Antibody Fv design against a Clostridium DUF5348 protein

The target is a DUF5348 domain-containing protein from Clostridium, and the sequence used here may be a single domain of it.

Target sequence: MIIDVNAEIDFHNIDKGDILMMANGAVWLVVHDDIYFRGVDLTNNRVEDYEDNFPTPYGLCIHLEATEECKIIRHIASNDLILTIAE

The site takes in a loop running from Asp49 to Thr56, the helical stretch from Tyr58 to Thr67, and nearby Ile35, Tyr36 and Glu69. It mixes acidic side chains with aromatic and aliphatic ones. The binder is an antibody Fv.

Starting design: VH: QVQLQESGPGLVKPSETLSLTCSISGVSVSSGSSSWIRQSPGKGLEWIGYIYRGRATLYNPSLKSRLTISVDTSKNQFSLKITSVTAADTAVYYCASTDHSRNRALAYWGQGTPVTVSS VL: EIVLTQSPATLSVSPGGRASLSCRASQSINIFLSWYQQKPGQAPRLVIYGASNRATDISPRFSGSRSGTDFNLTISRMQSGDFAVYFCQQPYDEFLTFGQGTKLEIK

Binder residues carry the prefix H: (heavy chain) or L: (light chain), and unprefixed residues belong to the target. Numbering is sequential along each chain. Each trial is made on the baseline, the best design so far, and compared with it. All structures and binding effects described here are predicted by computation, and none has been measured.

In trial 1, H:Y52R + L:Y92L is expected to reduce affinity sharply. In the baseline, H:Tyr52 in CDR-H2 hydrogen bonds to Asp52 and His63 and nestles against Phe54, Ile62 and Ala66, while L:Tyr92 in CDR-L3 rests on Pro55 and Thr56. The variant cannot be placed reliably, so its contacts are unknown. Arginine might seem to suit Asp52, but the pair removes two aromatic rings from partly nonpolar surroundings.

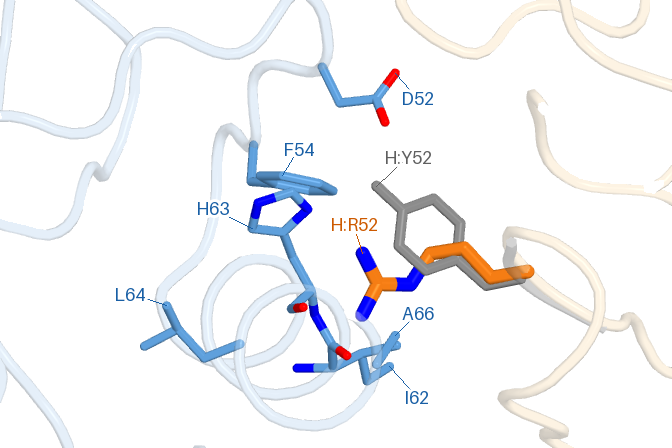
H:Y52R, overlaid on the baseline pose near Asp52, Phe54, Ile62 and His63, with the old side chain in gray, the new one in orange and target residues in blue. In every panel, a dashed line is a polar contact in that particular model; the text goes by what most predictions agree on, which may be fewer bonds.

Trial 2, L:F32W, is predicted to be deleterious. L:Phe32 in CDR-L1 lies against Ile35, Tyr36 and Pro55. Tryptophan keeps the aromatic character and adds bulk, but the modelled binding mode becomes uncertain, leaving no contacts to explain the loss.

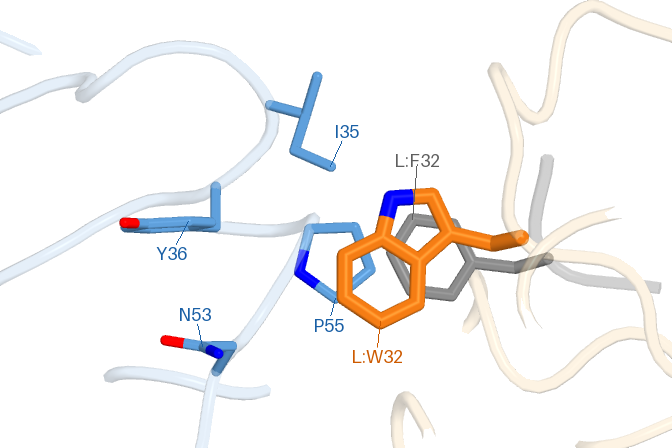
L:F32W with Ile35, Tyr36, Asn53 and Pro55.

L:N30T, in trial 3, is predicted to be neutral. L:Asn30 in CDR-L1 leans on Ile35, which threonine only grazes, and H:Arg104 picks up a contact with Phe54. Either these shifts offset each other or the Ile35 contact at this position matters little. The asparagine stays.

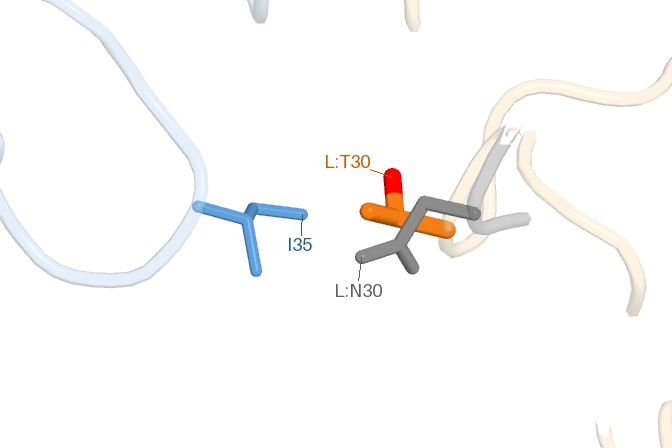
L:N30T beside Ile35.

With H:Y52F + L:Y92N in trial 4, predicted affinity decreases greatly. Phenylalanine keeps the ring of H:Tyr52 but lacks the hydroxyl for hydrogen bonding to Asp52 and His63. Asparagine offers Pro55 and Thr56 a small polar group in place of a broad ring. No dependable pose emerges, and either mutation could be responsible.

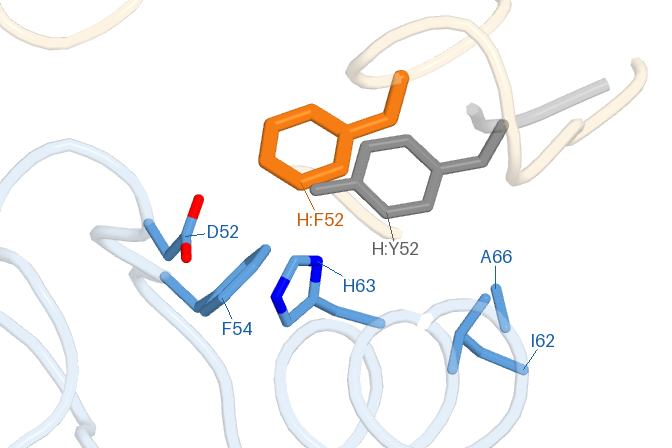
H:Y52F among Asp52, Phe54, Ile62, His63 and Ala66.

Trial 5 makes L:Y92L alone, which is expected to reduce affinity. The variant's position on the target is again unresolved. Aromatic rings stack well against proline, so leucine is probably a poorer partner for Pro55 despite being hydrophobic. The drop is smaller than in trial 1, suggesting that H:Y52R adds a cost of its own there.

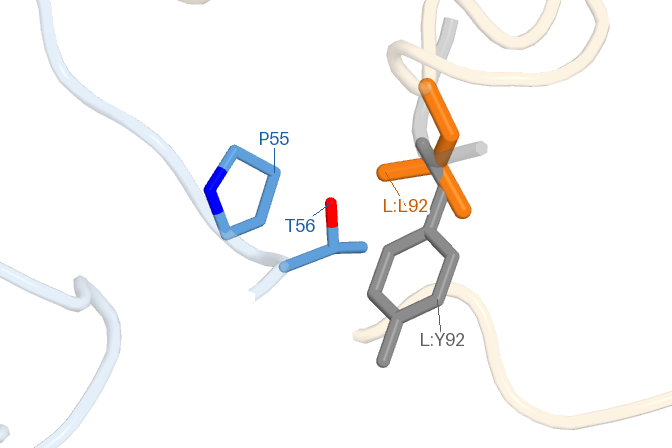
L:Y92L with Pro55 and Thr56.

In trial 6, H:N103L is expected to enhance affinity. H:Asn103 in CDR-H3 just brushes Tyr36, and leucine makes similarly light contact with both Tyr36 and Ile35. Elsewhere, H:Tyr50 and L:Glu94 come against His63, and H:Arg55 shifts from Ala66 to Thr67. A nonpolar side chain plausibly suits the Ile35 and Tyr36 patch, though the contact is so faint that the wider readjustment may matter as much. This design becomes the baseline.

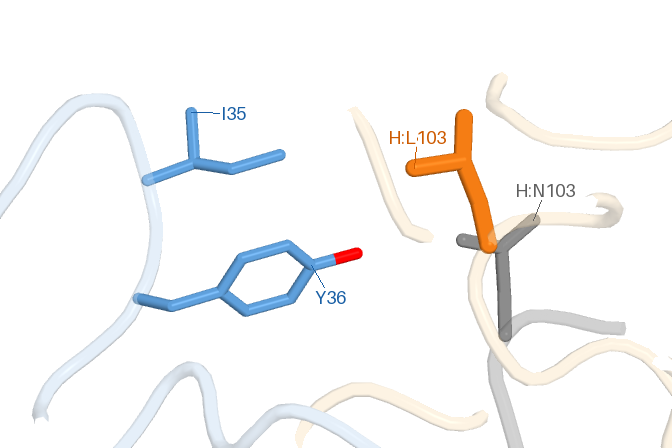
H:N103L near Ile35 and Tyr36.

Predicted affinity increases with H:S31K + H:S33Y, both in CDR-H1, in trial 7. H:Ser31 hardly reaches Glu51, whereas the longer, positively charged lysine forms a salt bridge with it. H:Ser33 has no consistent partner, and tyrosine there skims Phe54. H:Tyr52 regains its hydrogen bond to His63 and its contact with Ala66, H:Tyr50 lets go of His63, and H:Arg53 takes over Thr67 from H:Arg55. The salt bridge is an attractive explanation, but the two mutations are not separated. Both are carried forward.

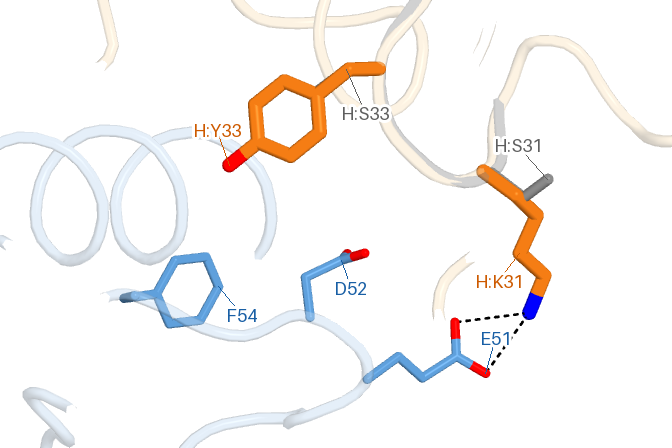
H:S31K + H:S33Y with Glu51, Asp52 and Phe54, the earlier binder overlaid on the new pose.

Trial 8, H:K31S + L:F95P, is predicted to be strongly deleterious. Serine gives up the charge that pairs with Glu51, and proline removes the CDR-L3 ring that sits against Tyr58. Proline also restricts the backbone and could reshape the loop. The model settles on no clear arrangement, so these possible costs cannot be told apart.

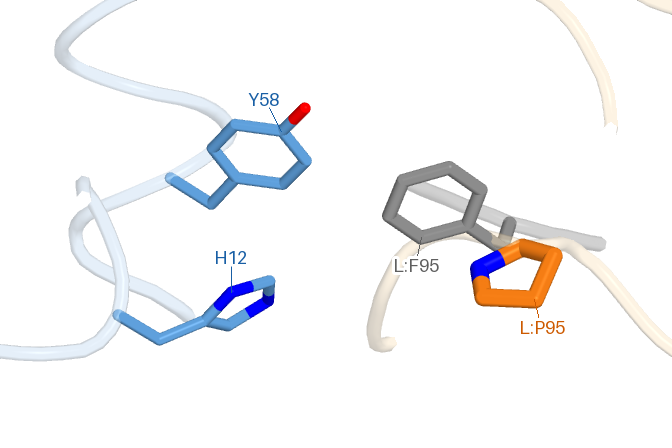
L:F95P with His12 and Tyr58.

H:Y52E + H:A56N, in trial 9, is expected to reduce affinity by a wide margin. Glutamate replaces the ring and hydroxyl of H:Tyr52 with a negative charge that Asp52 would likely repel. Asparagine puts a larger, polar group where H:Ala56 lightly meets Ile62 and Ala66. Both look poorly matched to their neighbours, although the variant's pose is too uncertain to confirm it.

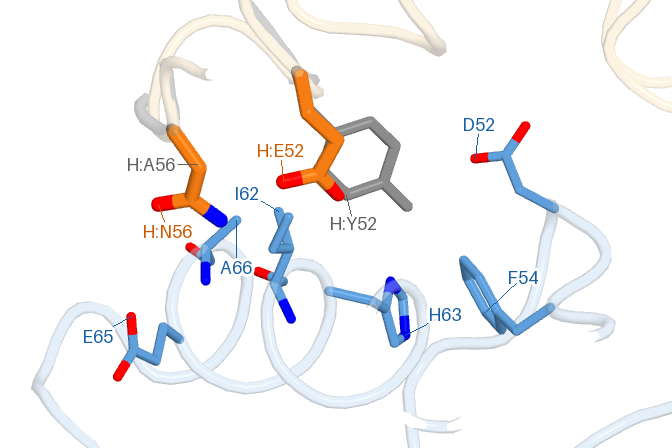
H:Y52E + H:A56N, overlaid on the baseline pose near Asp52, Phe54, Ile62, His63 and Ala66.

In trial 10, L:F32W + L:E94D is predicted to be beneficial. Tryptophan keeps the phenylalanine's contacts with Ile35, Tyr36 and Pro55 and extends to Asn53, while L:Asn30 loses touch with Ile35. In CDR-L3, L:Glu94 lies against Tyr58 and Gly59. The shorter aspartate stays on Tyr58 and hydrogen bonds to the Gly59 backbone. Since L:F32W alone is predicted to be deleterious in trial 2, its effect may depend on the aspartate or on the heavy-chain mutations adopted since, or the aspartate may supply the gain. The pair joins the baseline.

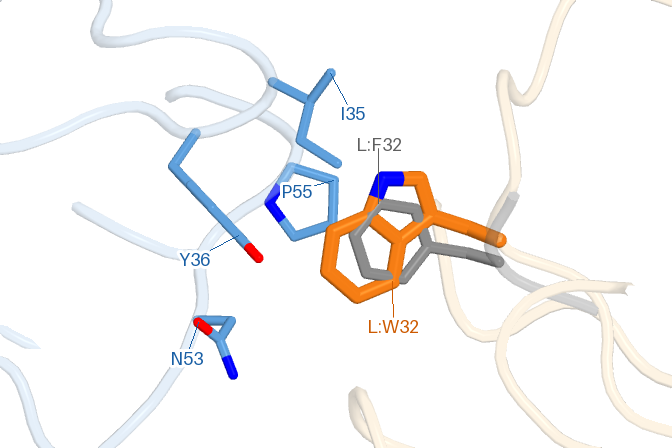
L:F32W with Ile35, Tyr36, Asn53 and Pro55.

Trial 11, H:Y50F, leaves predicted affinity essentially unchanged. Either ring at this CDR-H2 position makes only glancing contact with Ile62, so the hydroxyl appears dispensable in this design. L:Asp94 gains a contact with Ile62, and H:Arg53 loses a salt bridge to Asp49. The baseline keeps its tyrosine.

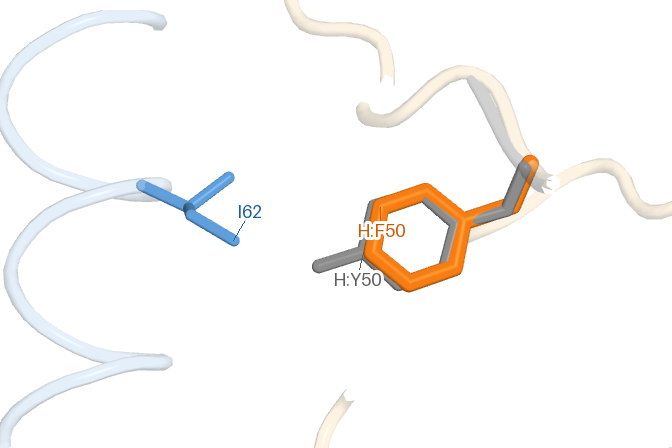
H:Y50F beside Ile62.

Predicted affinity decreases with H:R55K + L:D94E in trial 12. Lysine preserves the salt bridge that H:Arg55 in CDR-H2 makes with Glu69, and still lies against Ala66, but drops the hydrogen bond to the Ala66 backbone. Glutamate likewise remains on Tyr58 and Gly59 without the backbone hydrogen bond. H:Arg53 also parts from Asp49, and H:Leu58 from Tyr58. Both mutations conserve charge, which suggests that side-chain length and hydrogen-bond geometry matter at one or both positions.

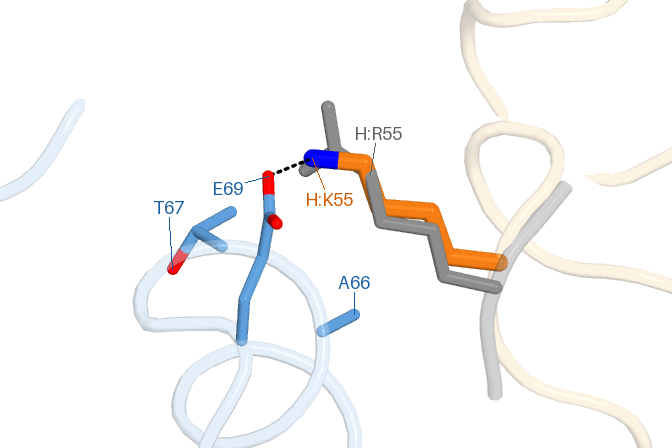
H:R55K with Ala66, Thr67 and Glu69.

Trial 13 combines H:H100R + H:L103N in CDR-H3 and is expected to reduce affinity. H:His100 sits against Glu51, whereas arginine scarcely meets it and forms no salt bridge. Asparagine trades the leucine's faint contacts with Tyr36 and Asn53 for a hydrogen bond to Asn53. Meanwhile H:Arg104 loses its packing against Asn53, both L:Ile31 and L:Trp32 come away from Ile35, and L:Asp94 gains Ile62. The new hydrogen bond apparently does not repay the lost packing, in keeping with the preference for leucine in trial 6.

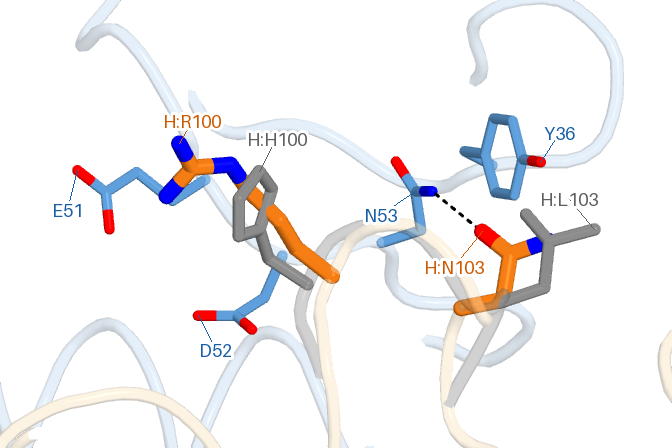
H:H100R + H:L103N with Tyr36, Glu51, Asp52 and Asn53.

In trial 14, H:L58V + H:R104M is predicted to be highly deleterious. H:Leu58 in CDR-H2 spans Tyr58 and Ile62, but the shorter valine reaches only Ile62. H:Arg104 in CDR-H3 lies along Asn53 and Pro55 and hydrogen bonds to the Asn53 backbone, while methionine retains only Pro55. The contact of L:Phe95 with Tyr58 and the salt bridge from H:Arg53 to Asp49 also disappear. Closer contact between H:Leu103 and Tyr36 evidently does not compensate, and both mutations may contribute to the loss.

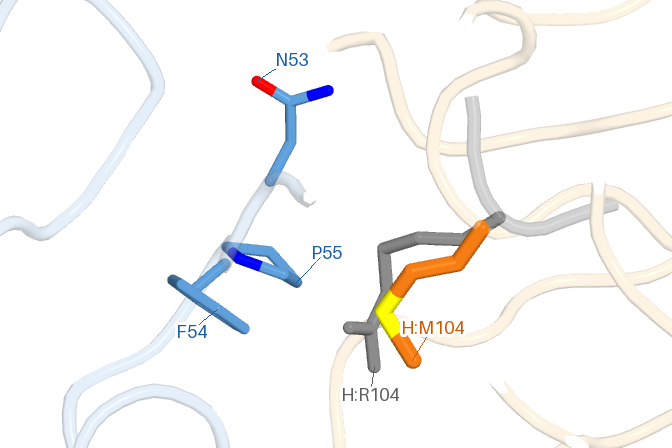
H:R104M with Asn53, Phe54 and Pro55.

H:L58S alone, in trial 15, brings a large decrease in predicted affinity. Small, polar serine holds neither Tyr58 nor Ile62. As in the valine variant, L:Phe95 also loses Tyr58, and here H:Arg104 no longer rests against Asn53. H:Leu58 therefore seems both to cover the helix and to support a hydrophobic cluster shared with the light chain.

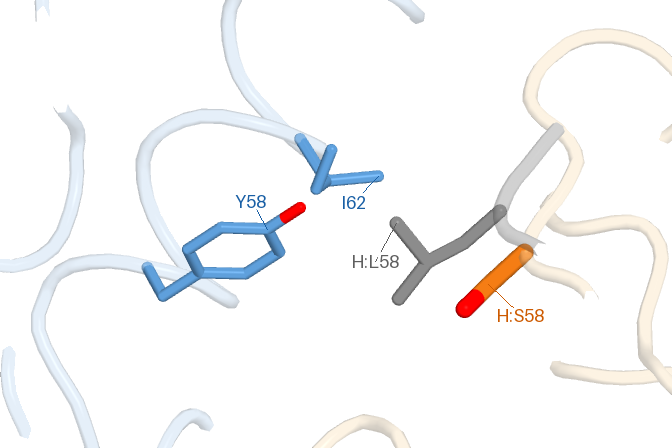
H:L58S with Tyr58 and Ile62.

Trial 16, H:Y52T, is expected to reduce affinity severely. Threonine has a hydroxyl, but on a much shorter side chain, and it makes no lasting contact with the target. The hydrogen bonds to Asp52 and His63 vanish along with the packing against Phe54, Ile62 and Ala66. H:Tyr33 gains a contact with Asp52, and H:Arg53 leaves Thr67. This single mutation shows the importance of H:Tyr52 in the model, which the paired trials only suggest.

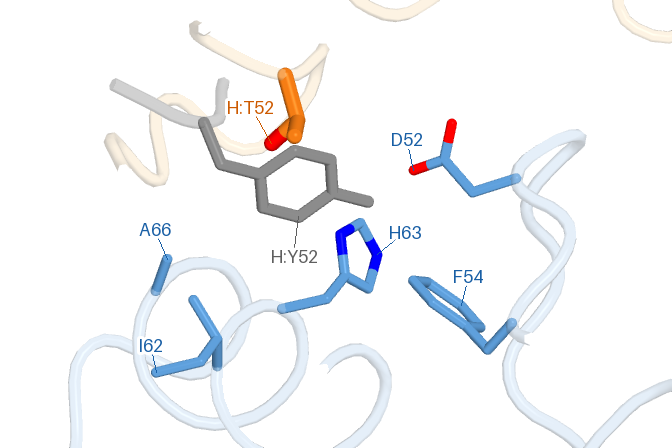
H:Y52T among Asp52, Phe54, Ile62, His63 and Ala66.

In trial 17, predicted affinity decreases steeply with H:H100R + L:D94E. Arginine lies against Glu51 as histidine does, again without a salt bridge. Glutamate touches Tyr58, Gly59 and Ile62 but lacks the aspartate's hydrogen bond to the Gly59 backbone. Each mutation also appears in another pair predicted to be deleterious, though neither is made alone, and these modest contact changes do not explain the size of the drop.

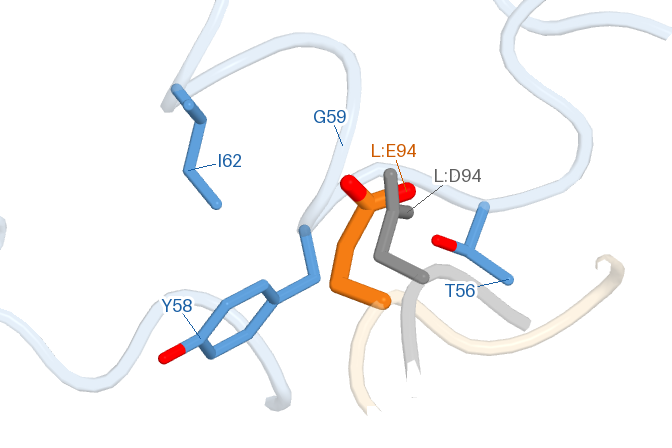
L:D94E with Thr56, Tyr58, Gly59 and Ile62.

The best design overall comes from trial 10 and carries H:S31K + H:S33Y + H:N103L + L:F32W + L:E94D. Its predicted affinity is far higher than that of the starting design, and its interface is modelled with confidence.

Final design: VH: QVQLQESGPGLVKPSETLSLTCSISGVSVSKGYSSWIRQSPGKGLEWIGYIYRGRATLYNPSLKSRLTISVDTSKNQFSLKITSVTAADTAVYYCASTDHSRLRALAYWGQGTPVTVSS VL: EIVLTQSPATLSVSPGGRASLSCRASQSINIWLSWYQQKPGQAPRLVIYGASNRATDISPRFSGSRSGTDFNLTISRMQSGDFAVYFCQQPYDDFLTFGQGTKLEIK

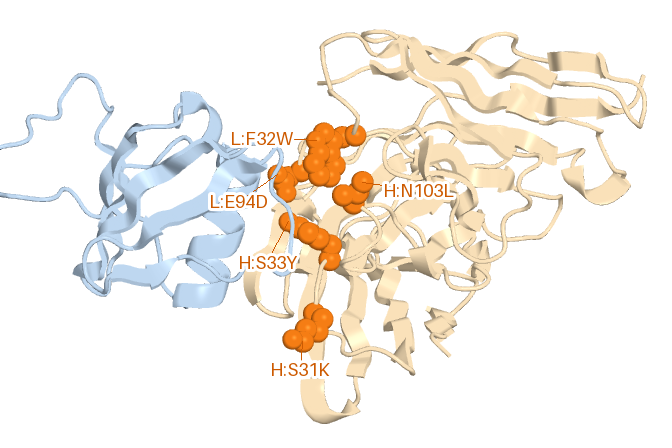
The whole final complex, with the target in pale blue, the binder in pale orange and the side chains that differ from the start as orange spheres.

The predictions favor a binder built around H:Tyr52, whose ring fits among Phe54, Ile62 and Ala66 while its hydroxyl reaches Asp52 and His63. They also favor a full-sized hydrophobic side chain at H:Leu58, covering Tyr58 and Ile62 alongside L:Phe95, and an aromatic ring at L:Tyr92 over Pro55. H:Leu103 is preferred to asparagine near Ile35 and Tyr36. L:Trp32 covers the same patch, but is favored only as tried with L:Asp94 and the heavy-chain mutations.

Around this core, the favored design meets the target's acids with positive charge: H:Lys31 at Glu51, H:Arg53 at Asp49 and Asp52, and H:Arg55 at Glu69. It also hydrogen bonds to the target's backbone through H:Arg55, H:Arg104 and L:Asp94, although the mutations at these positions all come in pairs. L:Asn30 and H:Tyr50 tolerate the conservative changes tried. The predictions argue against shrinking H:Tyr52 or H:Leu58 and against replacing the ring of L:Tyr92. They also caution against assuming that a same-charge swap is harmless, or that any arginine placed near an acid, as at H:His100, will form a salt bridge.